# Tuning a minibinder against YlxP, mutation by mutation

The starting design was a helical minibinder of 64 residues, and the modelling could not place it reliably on its target, YlxP from Bacteria candidate phyla.

Target sequence: MKITTLKIELFIKESQSLKDKRRVIKSLIDRIKNRYNVSIAEVGDNDSYKKSTIGLALVSNDVKFNDRQAKEILDFIYANPFVIIVKSETEIW

Starting binder sequence: MNRKALRAMVSSYSAMTAQLHANGASDADFDTAWDFLREVFARELPDYFGSEEGQRTRRRYRAQ

The two are predicted to dock like this:
């Protein structure tokens, strides 16, 4: 069993309220869950309207498969026009 | 000056501006990204963002 985690710090470009941020983040998380077999949630900065920290975990029998999925998820987030990736951190367990 | 924090900040701004350039973002988006990082690193880098070095870094990554 191979587990890869991603922790991603996001800046939400045009957010003016927590309602705005939560809409953007919920949409992003739901779209990722529909495309990838991951456990994912907002894990930090819940009280900030401009900042969010997303955590996710990938499980498979192959570290390289998890790495490809993690890259695809990062690319998917990168293409989202409402969020900017500030920092990402990958760990293998 | 906190060199670990400086490297982290510059790395983040480099990544953020690369994404902004790729997406055809406005000058205002670059300013907002800079101000966001100023807030994030206010404690670790209190003088960097107003310094000449900081302003050179800001201009460098915007010009790409």
């Amino acid at each position: 069993m191979k587990i890869t985690t991603l922790k991603i710090e996001l800046f939400i470009k045009e957010s003016q309220s927590l309602k705005d941020k939560r809409r953007v983040i919920k949409s992003l998380i739901d779209r990722i869950k529909n495309r990838y077999n991951v456990s994912i949630a907002e894990v930090g900065d819940n009280d900030s309207y401009k900042k969010s920290t997303i955590g996710l975990a990938l499980v498979s029998n192959d570290v390289k498969f998890n790495d490809r999925q993690a890259k695809e998820i990062l690319d998917f987030i990168y293409a989202n026009p409402f969020v900017i990736i500030v920092k990402s951190e990958t760990e293998i367990w | 000056m906190n060199r670990k924090a400086l490297r982290a900040m510059v790395s983040s701004y480099s990544a953020m501006t690369a994404q902004l350039h790729a997406n055809g973002a406005s000058d205002a988006d670059f300013d907002t990204a800079w101000d966001f990082l100023r807030e994030v690193f206010a404690r670790e880098l209190p003088d960097y963002f107003g310094s000449e070095e900081g302003q050179r870094t800001r201009r460098r990554y915007r010009a790409q």

All structures here were computed, and each mutation's effect was inferred from the predicted interface rather than measured. Every round altered the parent sequence, meaning the best design up to that point.

## Round 1: A28D

Ala28, in the binder's second helix, became a negatively charged aspartate. Without a settled starting pose, the alanine had no identifiable partners. Predicted binding was reduced. The variant's placement was also uncertain, so contacts could not explain the drop, and the parent sequence was kept.

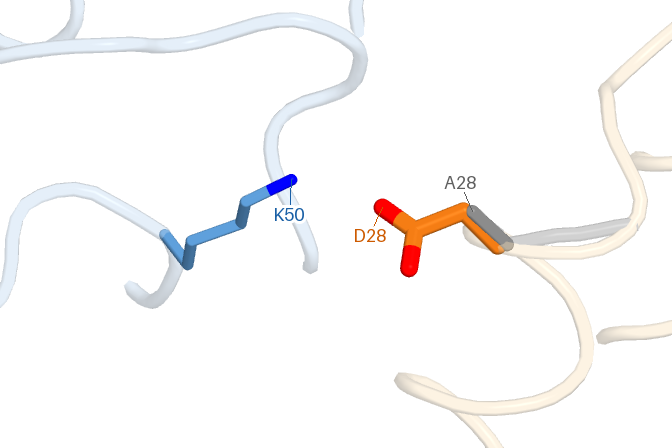
A28D near target Lys50, with the old binder laid onto the new pose, the old side chain in gray, the new one in orange and the target in blue. Here and below, any dashes link polar atoms that lie close in one sampled model; the text follows the consensus of the predictions, so the two can differ.

## Round 2: A15N

In the binder's first helix, Ala15 was replaced by the larger, polar asparagine. This was predicted to diminish binding. No dependable pose emerged to show why, and the alanine stayed.

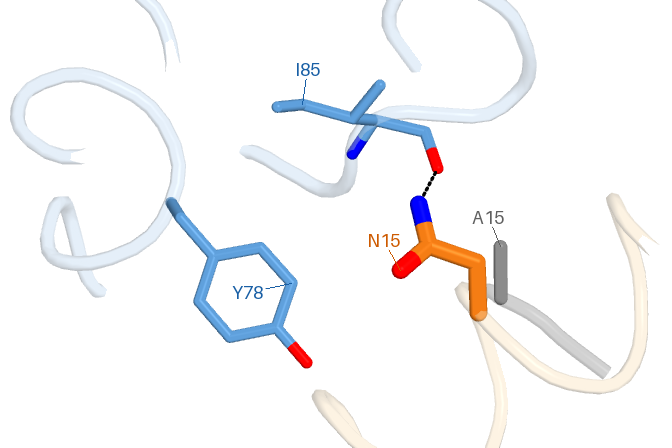
A15N with target residues Tyr78 and Ile85.

## Round 3: A33I

Ala33, in the binder's second helix, became a bulkier, branched isoleucine. Predicted affinity decreased. The binder still had no clear seat on the target, and the mutation was dropped.

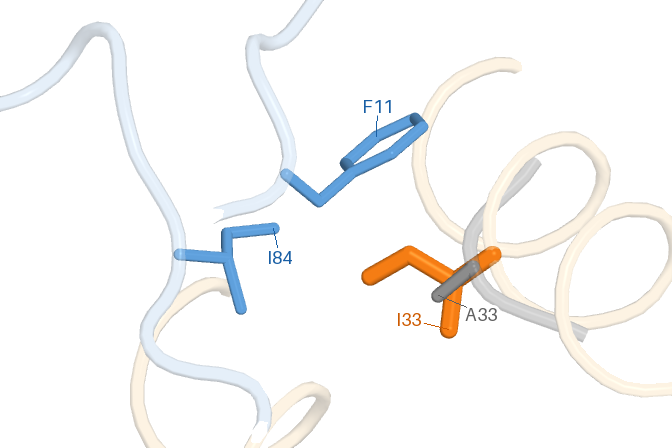
A33I with target residues Phe11 and Ile84.

## Round 4: L20G

Changing Leu20 to glycine removed a hydrophobic side chain from the binder's first helix. The variant was predicted to bind worse and was set aside. Glycine tends to destabilize helices, which may have contributed, but neither version had a reliable pose to inspect.

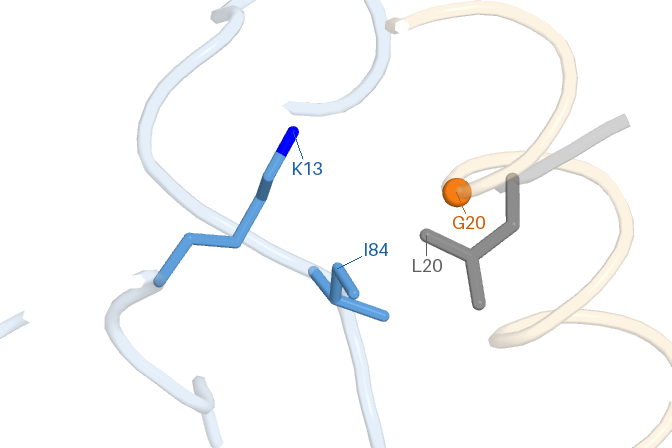
L20G with target residues Lys13 and Ile84.

## Round 5: A15Q

Binder Ala15 was changed to glutamine, one carbon longer than asparagine. Predicted binding was reduced, and the parent sequence stood. Both amides had now fared worse than alanine here, though the uncertain poses offered no explanation.

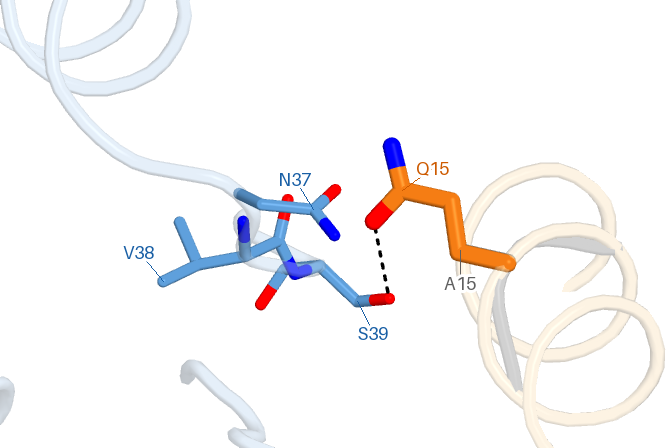
A15Q with target residues Asn37, Val38 and Ser39, with the old binder superimposed on the new pose.

## Round 6: A33V

Binder Ala33 became valine, a smaller branched residue than isoleucine. Predicted binding was essentially unchanged. The docking remained unresolved, and the alanine was retained.

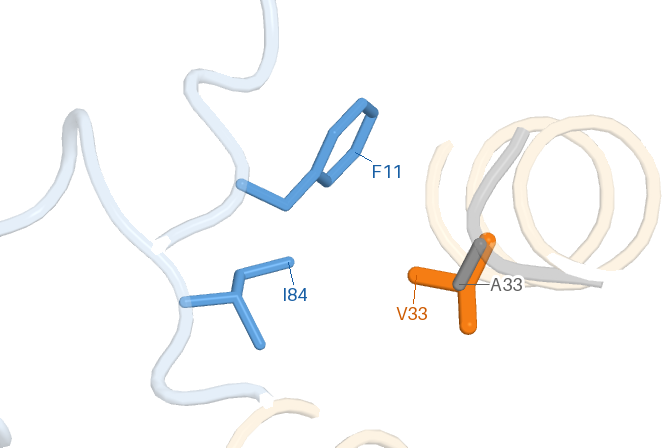
A33V with target residues Phe11 and Ile84.

## Round 7: T32A

Thr32, in the binder's second helix and with no assignable contacts, was trimmed to alanine. Predicted affinity increased greatly, and this variant became the parent sequence.

The binder now had a well-defined pose, with its Ala32 resting against target Phe11. Alanine favors helices more than threonine does, and its small nonpolar side chain may also have fitted better against the aromatic ring.

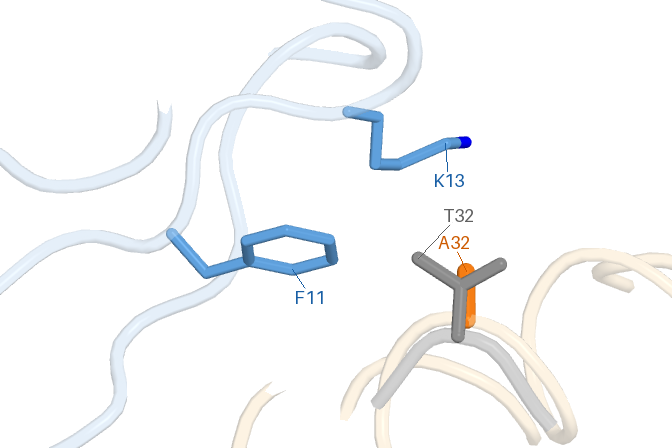
T32A with target residues Phe11 and Lys13.

## Round 8: D29N

Asp29, in the binder's second helix, formed a salt bridge with target Lys13 while lying near the like-charged target Glu14. Asparagine kept roughly the same shape without the charge. The mutation was predicted to diminish binding sharply and was rejected.

The pose became uncertain again. The attraction to Lys13 probably mattered more than any repulsion from Glu14.

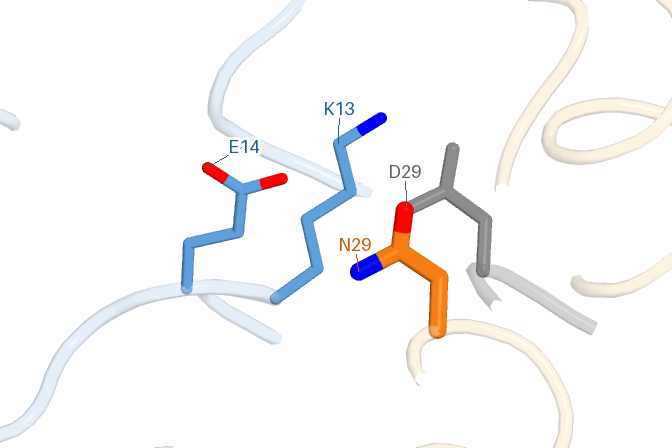
D29N with target residues Lys13 and Glu14.

## Round 9: M16F and L20Q

In the binder's first helix, Met16 became phenylalanine and Leu20 became glutamine. The methionine had nestled among target Phe11, Ile84 and Val86, and the leucine had leaned on Ile84. The variant was predicted to bind far worse, so neither mutation was kept.

It could no longer be placed reliably. A rigid ring may have fitted poorly where methionine could flex, or glutamine may have been too polar beside Ile84. This round could not separate the two.

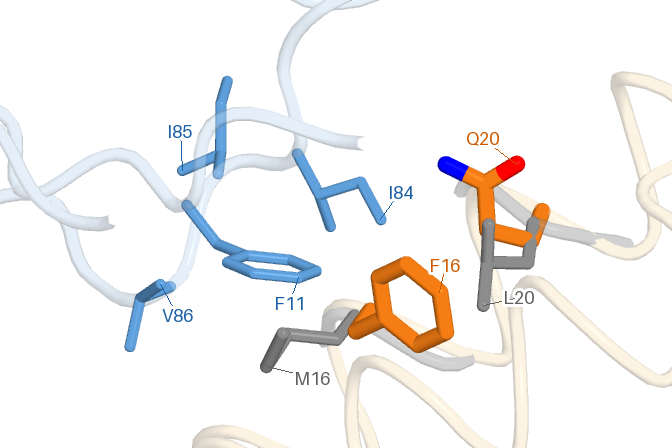
M16F and L20Q laid onto the parent's pose, with target residues Phe11, Ile84, Ile85 and Val86.

## Round 10: A32E

Binder Ala32, which lay against target Phe11, became glutamate. Predicted affinity decreased, and alanine remained.

Glu32 still touched Phe11 and added a hydrogen bond to the backbone of target Glu14, so its contacts alone did not account for the loss. Bringing a charged group partly out of water may have offset the new bond.

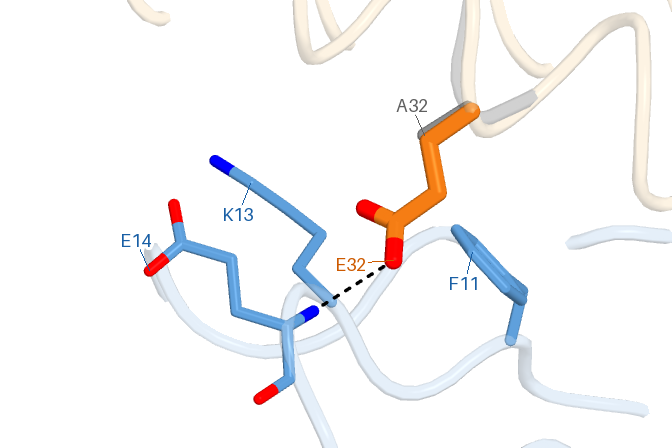
A32E with target residues Phe11, Lys13 and Glu14.

## Round 11: V40E

Val40, farther along the binder's second helix, had no consistent contact with the target and was changed to glutamate. This was predicted to boost binding, and V40E joined T32A in the parent sequence.

Glu40 lay against target Lys51 and formed a salt bridge with it. Elsewhere, binder Ser12 gained packing against target Val86. The likely benefit was a side chain with the reach and charge to pair with the lysine.

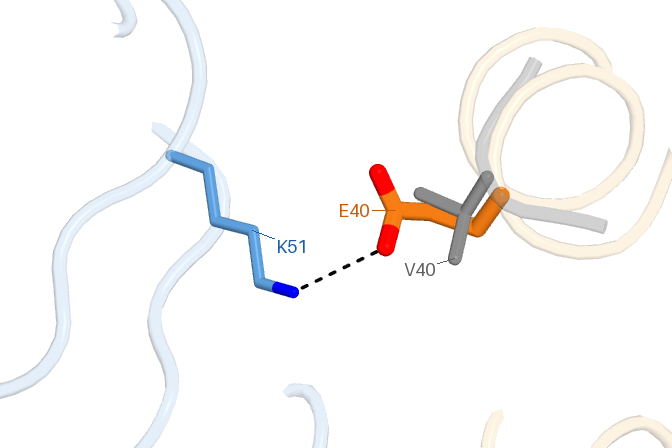
V40E with target residue Lys51.

## Round 12: M16Q

Binder Met16, in contact with target Phe11, Ile84 and Val86, was replaced by glutamine, which is similar in length but polar. Predicted binding was greatly reduced, and methionine was kept.

The variant lost its defined pose. An amide among these hydrophobic side chains would probably lack hydrogen-bonding partners, suggesting that the position needed nonpolar character as well as reach.

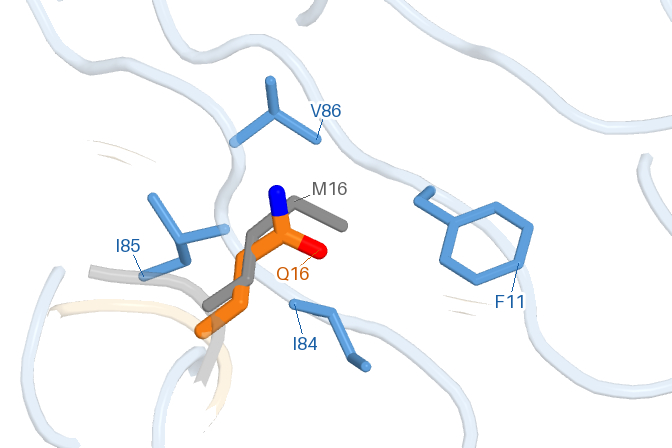
M16Q with target residues Phe11, Ile84, Ile85 and Val86.

## Round 13: Q19Y and L20E

In the binder's first helix, Gln19 became tyrosine and Leu20 became glutamate. Gln19 had hydrogen-bonded to the target backbone at Tyr78, Val83 and Ile85 and rested against Tyr78 and Ile84. Leu20 had also touched Ile84. Predicted affinity decreased steeply, and the pair was discarded.

No trustworthy pose remained. Losing the glutamine's hydrogen bonds and placing a charge beside Ile84 were both plausible causes.

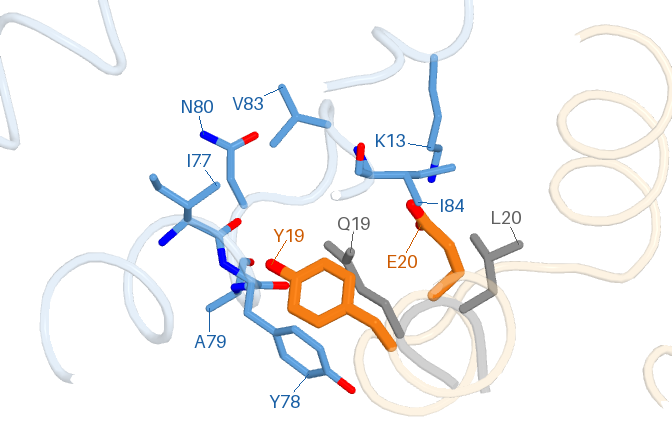
Q19Y and L20E laid onto the parent's pose, with target residues including Lys13, Tyr78, Val83 and Ile84.

## Round 14: Q19I

Binder Gln19 alone was changed to isoleucine, exchanging the amide that engaged the target backbone for a branched hydrocarbon. The variant was predicted to bind much worse and was not carried forward.

Its placement was uncertain. Isoleucine's side chain cannot form hydrogen bonds, so the result suggested that those bonds helped anchor the helix.

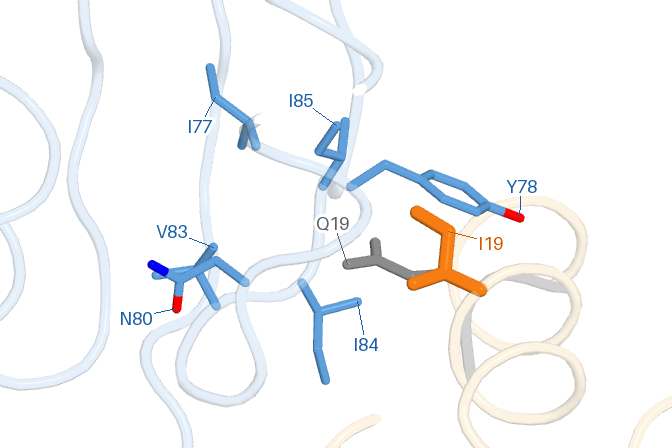
Q19I laid onto the parent's pose, with target residues including Tyr78, Val83, Ile84 and Ile85.

## Round 15: Q19W

The same backbone-binding Gln19 was replaced by tryptophan, a large aromatic residue with a hydrogen-bond donor. This was predicted to diminish binding severely, and glutamine stayed.

Trp19 touched target Lys13, Tyr78, Pro81 and Ile84 and bonded to the Tyr78 backbone, but the bonds to Val83 and Ile85 were gone. Binder Asn23 also lost its bond to Tyr78, and binder Asp29 its packing against Lys13. The ring apparently disturbed its neighbors without replacing what the amide had supplied.

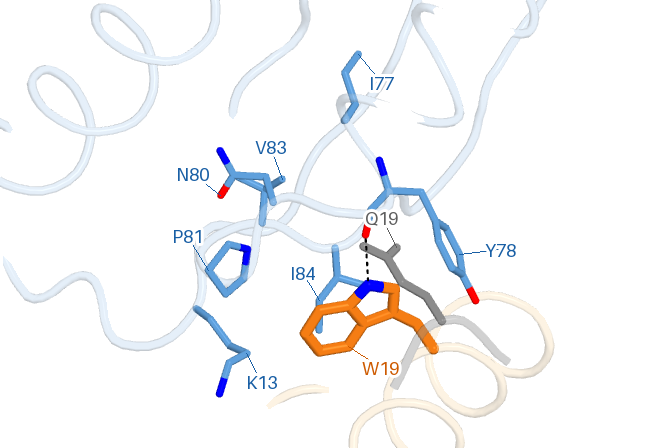
Q19W with target residues including Lys13, Tyr78, Pro81 and Ile84.

## Round 16: S12I and N23F

In the binder's first helix, Ser12 became isoleucine and Asn23 became phenylalanine. Ser12 had touched target Val86 and hydrogen-bonded to its backbone, while Asn23 had bonded to the backbone of target Tyr78. Predicted binding was reduced, and the parent sequence stood.

Ile12 only grazed Val86, while Phe23 spread across target Ala79, Asn80, Pro81 and Ile84. Binder Gln19 gained packing against target Ile85 but lost its bonds to Tyr78 and Val83, and binder Ala32 lost its packing against target Phe11. The added nonpolar contact may not have repaid the missing hydrogen bonds, though neither mutation could be blamed individually.

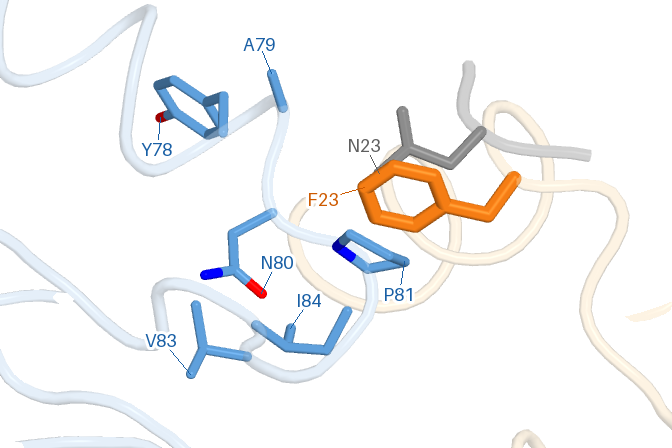
N23F with target residues including Tyr78, Ala79, Asn80, Pro81 and Ile84.

## Round 17: A15T and N23R

Binder Ala15, which just brushed target Ile85, became threonine. Binder Asn23, bonded to the backbone of target Tyr78, became arginine. Predicted binding was improved, and both mutations entered the parent sequence.

Thr15 settled against Ile85. Arg23 lay against target Pro81 and hydrogen-bonded to the target backbone at Tyr78, Asn80 and Val83. Binder Gln19 gave up its bonds to Tyr78 and Val83 and gained packing against Ile85. Arginine's long side chain and multiple donors probably suited this run of backbone carbonyls, and threonine may have filled a small gap, but the gain could be credited only to the pair.

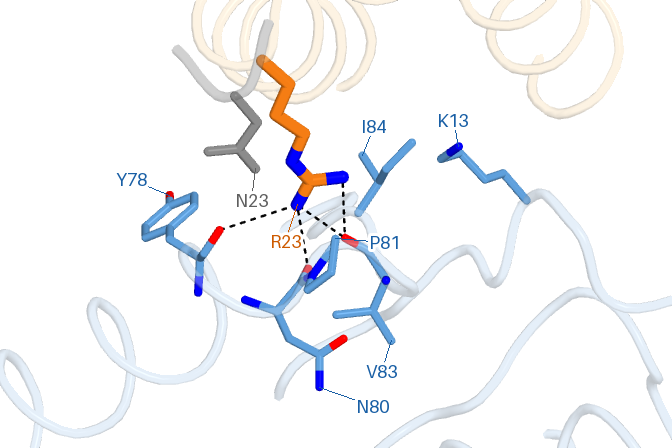
N23R with target residues including Tyr78, Asn80, Pro81 and Val83.

## Round 18: A32E

Binder Ala32, still against target Phe11, was changed to glutamate in the updated parent sequence. Predicted binding was about the same, so alanine was retained.

Glu32 again touched Phe11 and bonded to the backbone of target Glu14. Binder Asp29 and Glu40 lost packing against target Lys13 and Lys51, respectively, and binder Arg23 now lay near the like-charged Lys13. Gains and losses may have cancelled. In neither background did the extra hydrogen bond yield a predicted advantage.

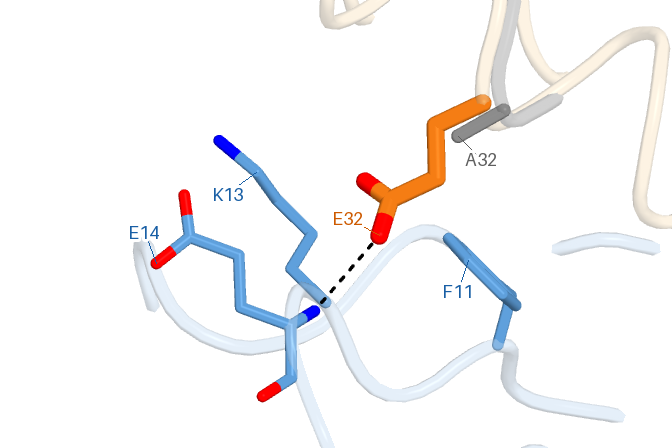
A32E with target residues Phe11, Lys13 and Glu14.

## The best design and what YlxP wants

The best design came from round 17 and carried A15T, N23R, T32A and V40E. It was predicted to bind far better than the start, with a confidently modelled interface.

Final binder sequence: MNRKALRAMVSSYSTMTAQLHARGASDADFDAAWDFLREEFARELPDYFGSEEGQRTRRRYRAQ

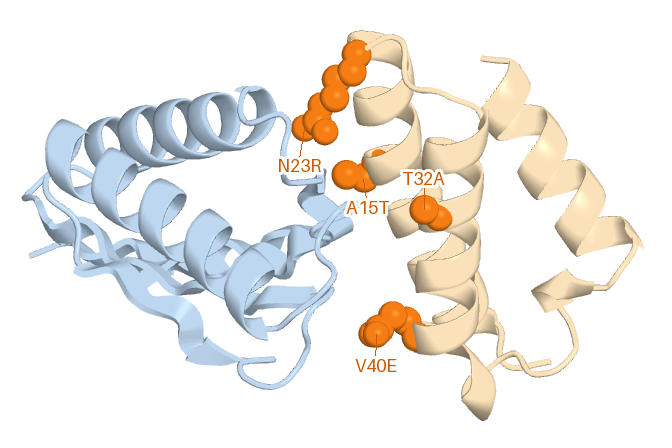
The final complex, with the target in pale blue, the binder in pale orange and the side chains that differ from the start as orange spheres.

The predictions favor nonpolar cover for the target's Phe11, Ile84 and Val86. Binder Met16 reached all three, supported by Leu20 on Ile84, a small Ala32 on Phe11, and Phe36, which was never varied, on Phe11, Val86 and Lys51. Binder Thr15 extended the packing to target Ile85.

Around this patch, they favor polar side chains that can bond to the target's backbone: binder Ser12 to Val86, Gln19 to Ile85, and Arg23 to Tyr78, Asn80 and Val83. They also favor acidic partners for the target's lysines, with binder Asp29 facing Lys13 and Glu40 facing Lys51.

The clearest things to avoid in the binder, by these predictions, are a polar residue at position 16, a branched or bulky hydrophobic replacement for Gln19, loss of the charge at 29, and threonine at 32. Larger side chains that add surface contact while giving up backbone hydrogen bonds also appear to be a poor trade.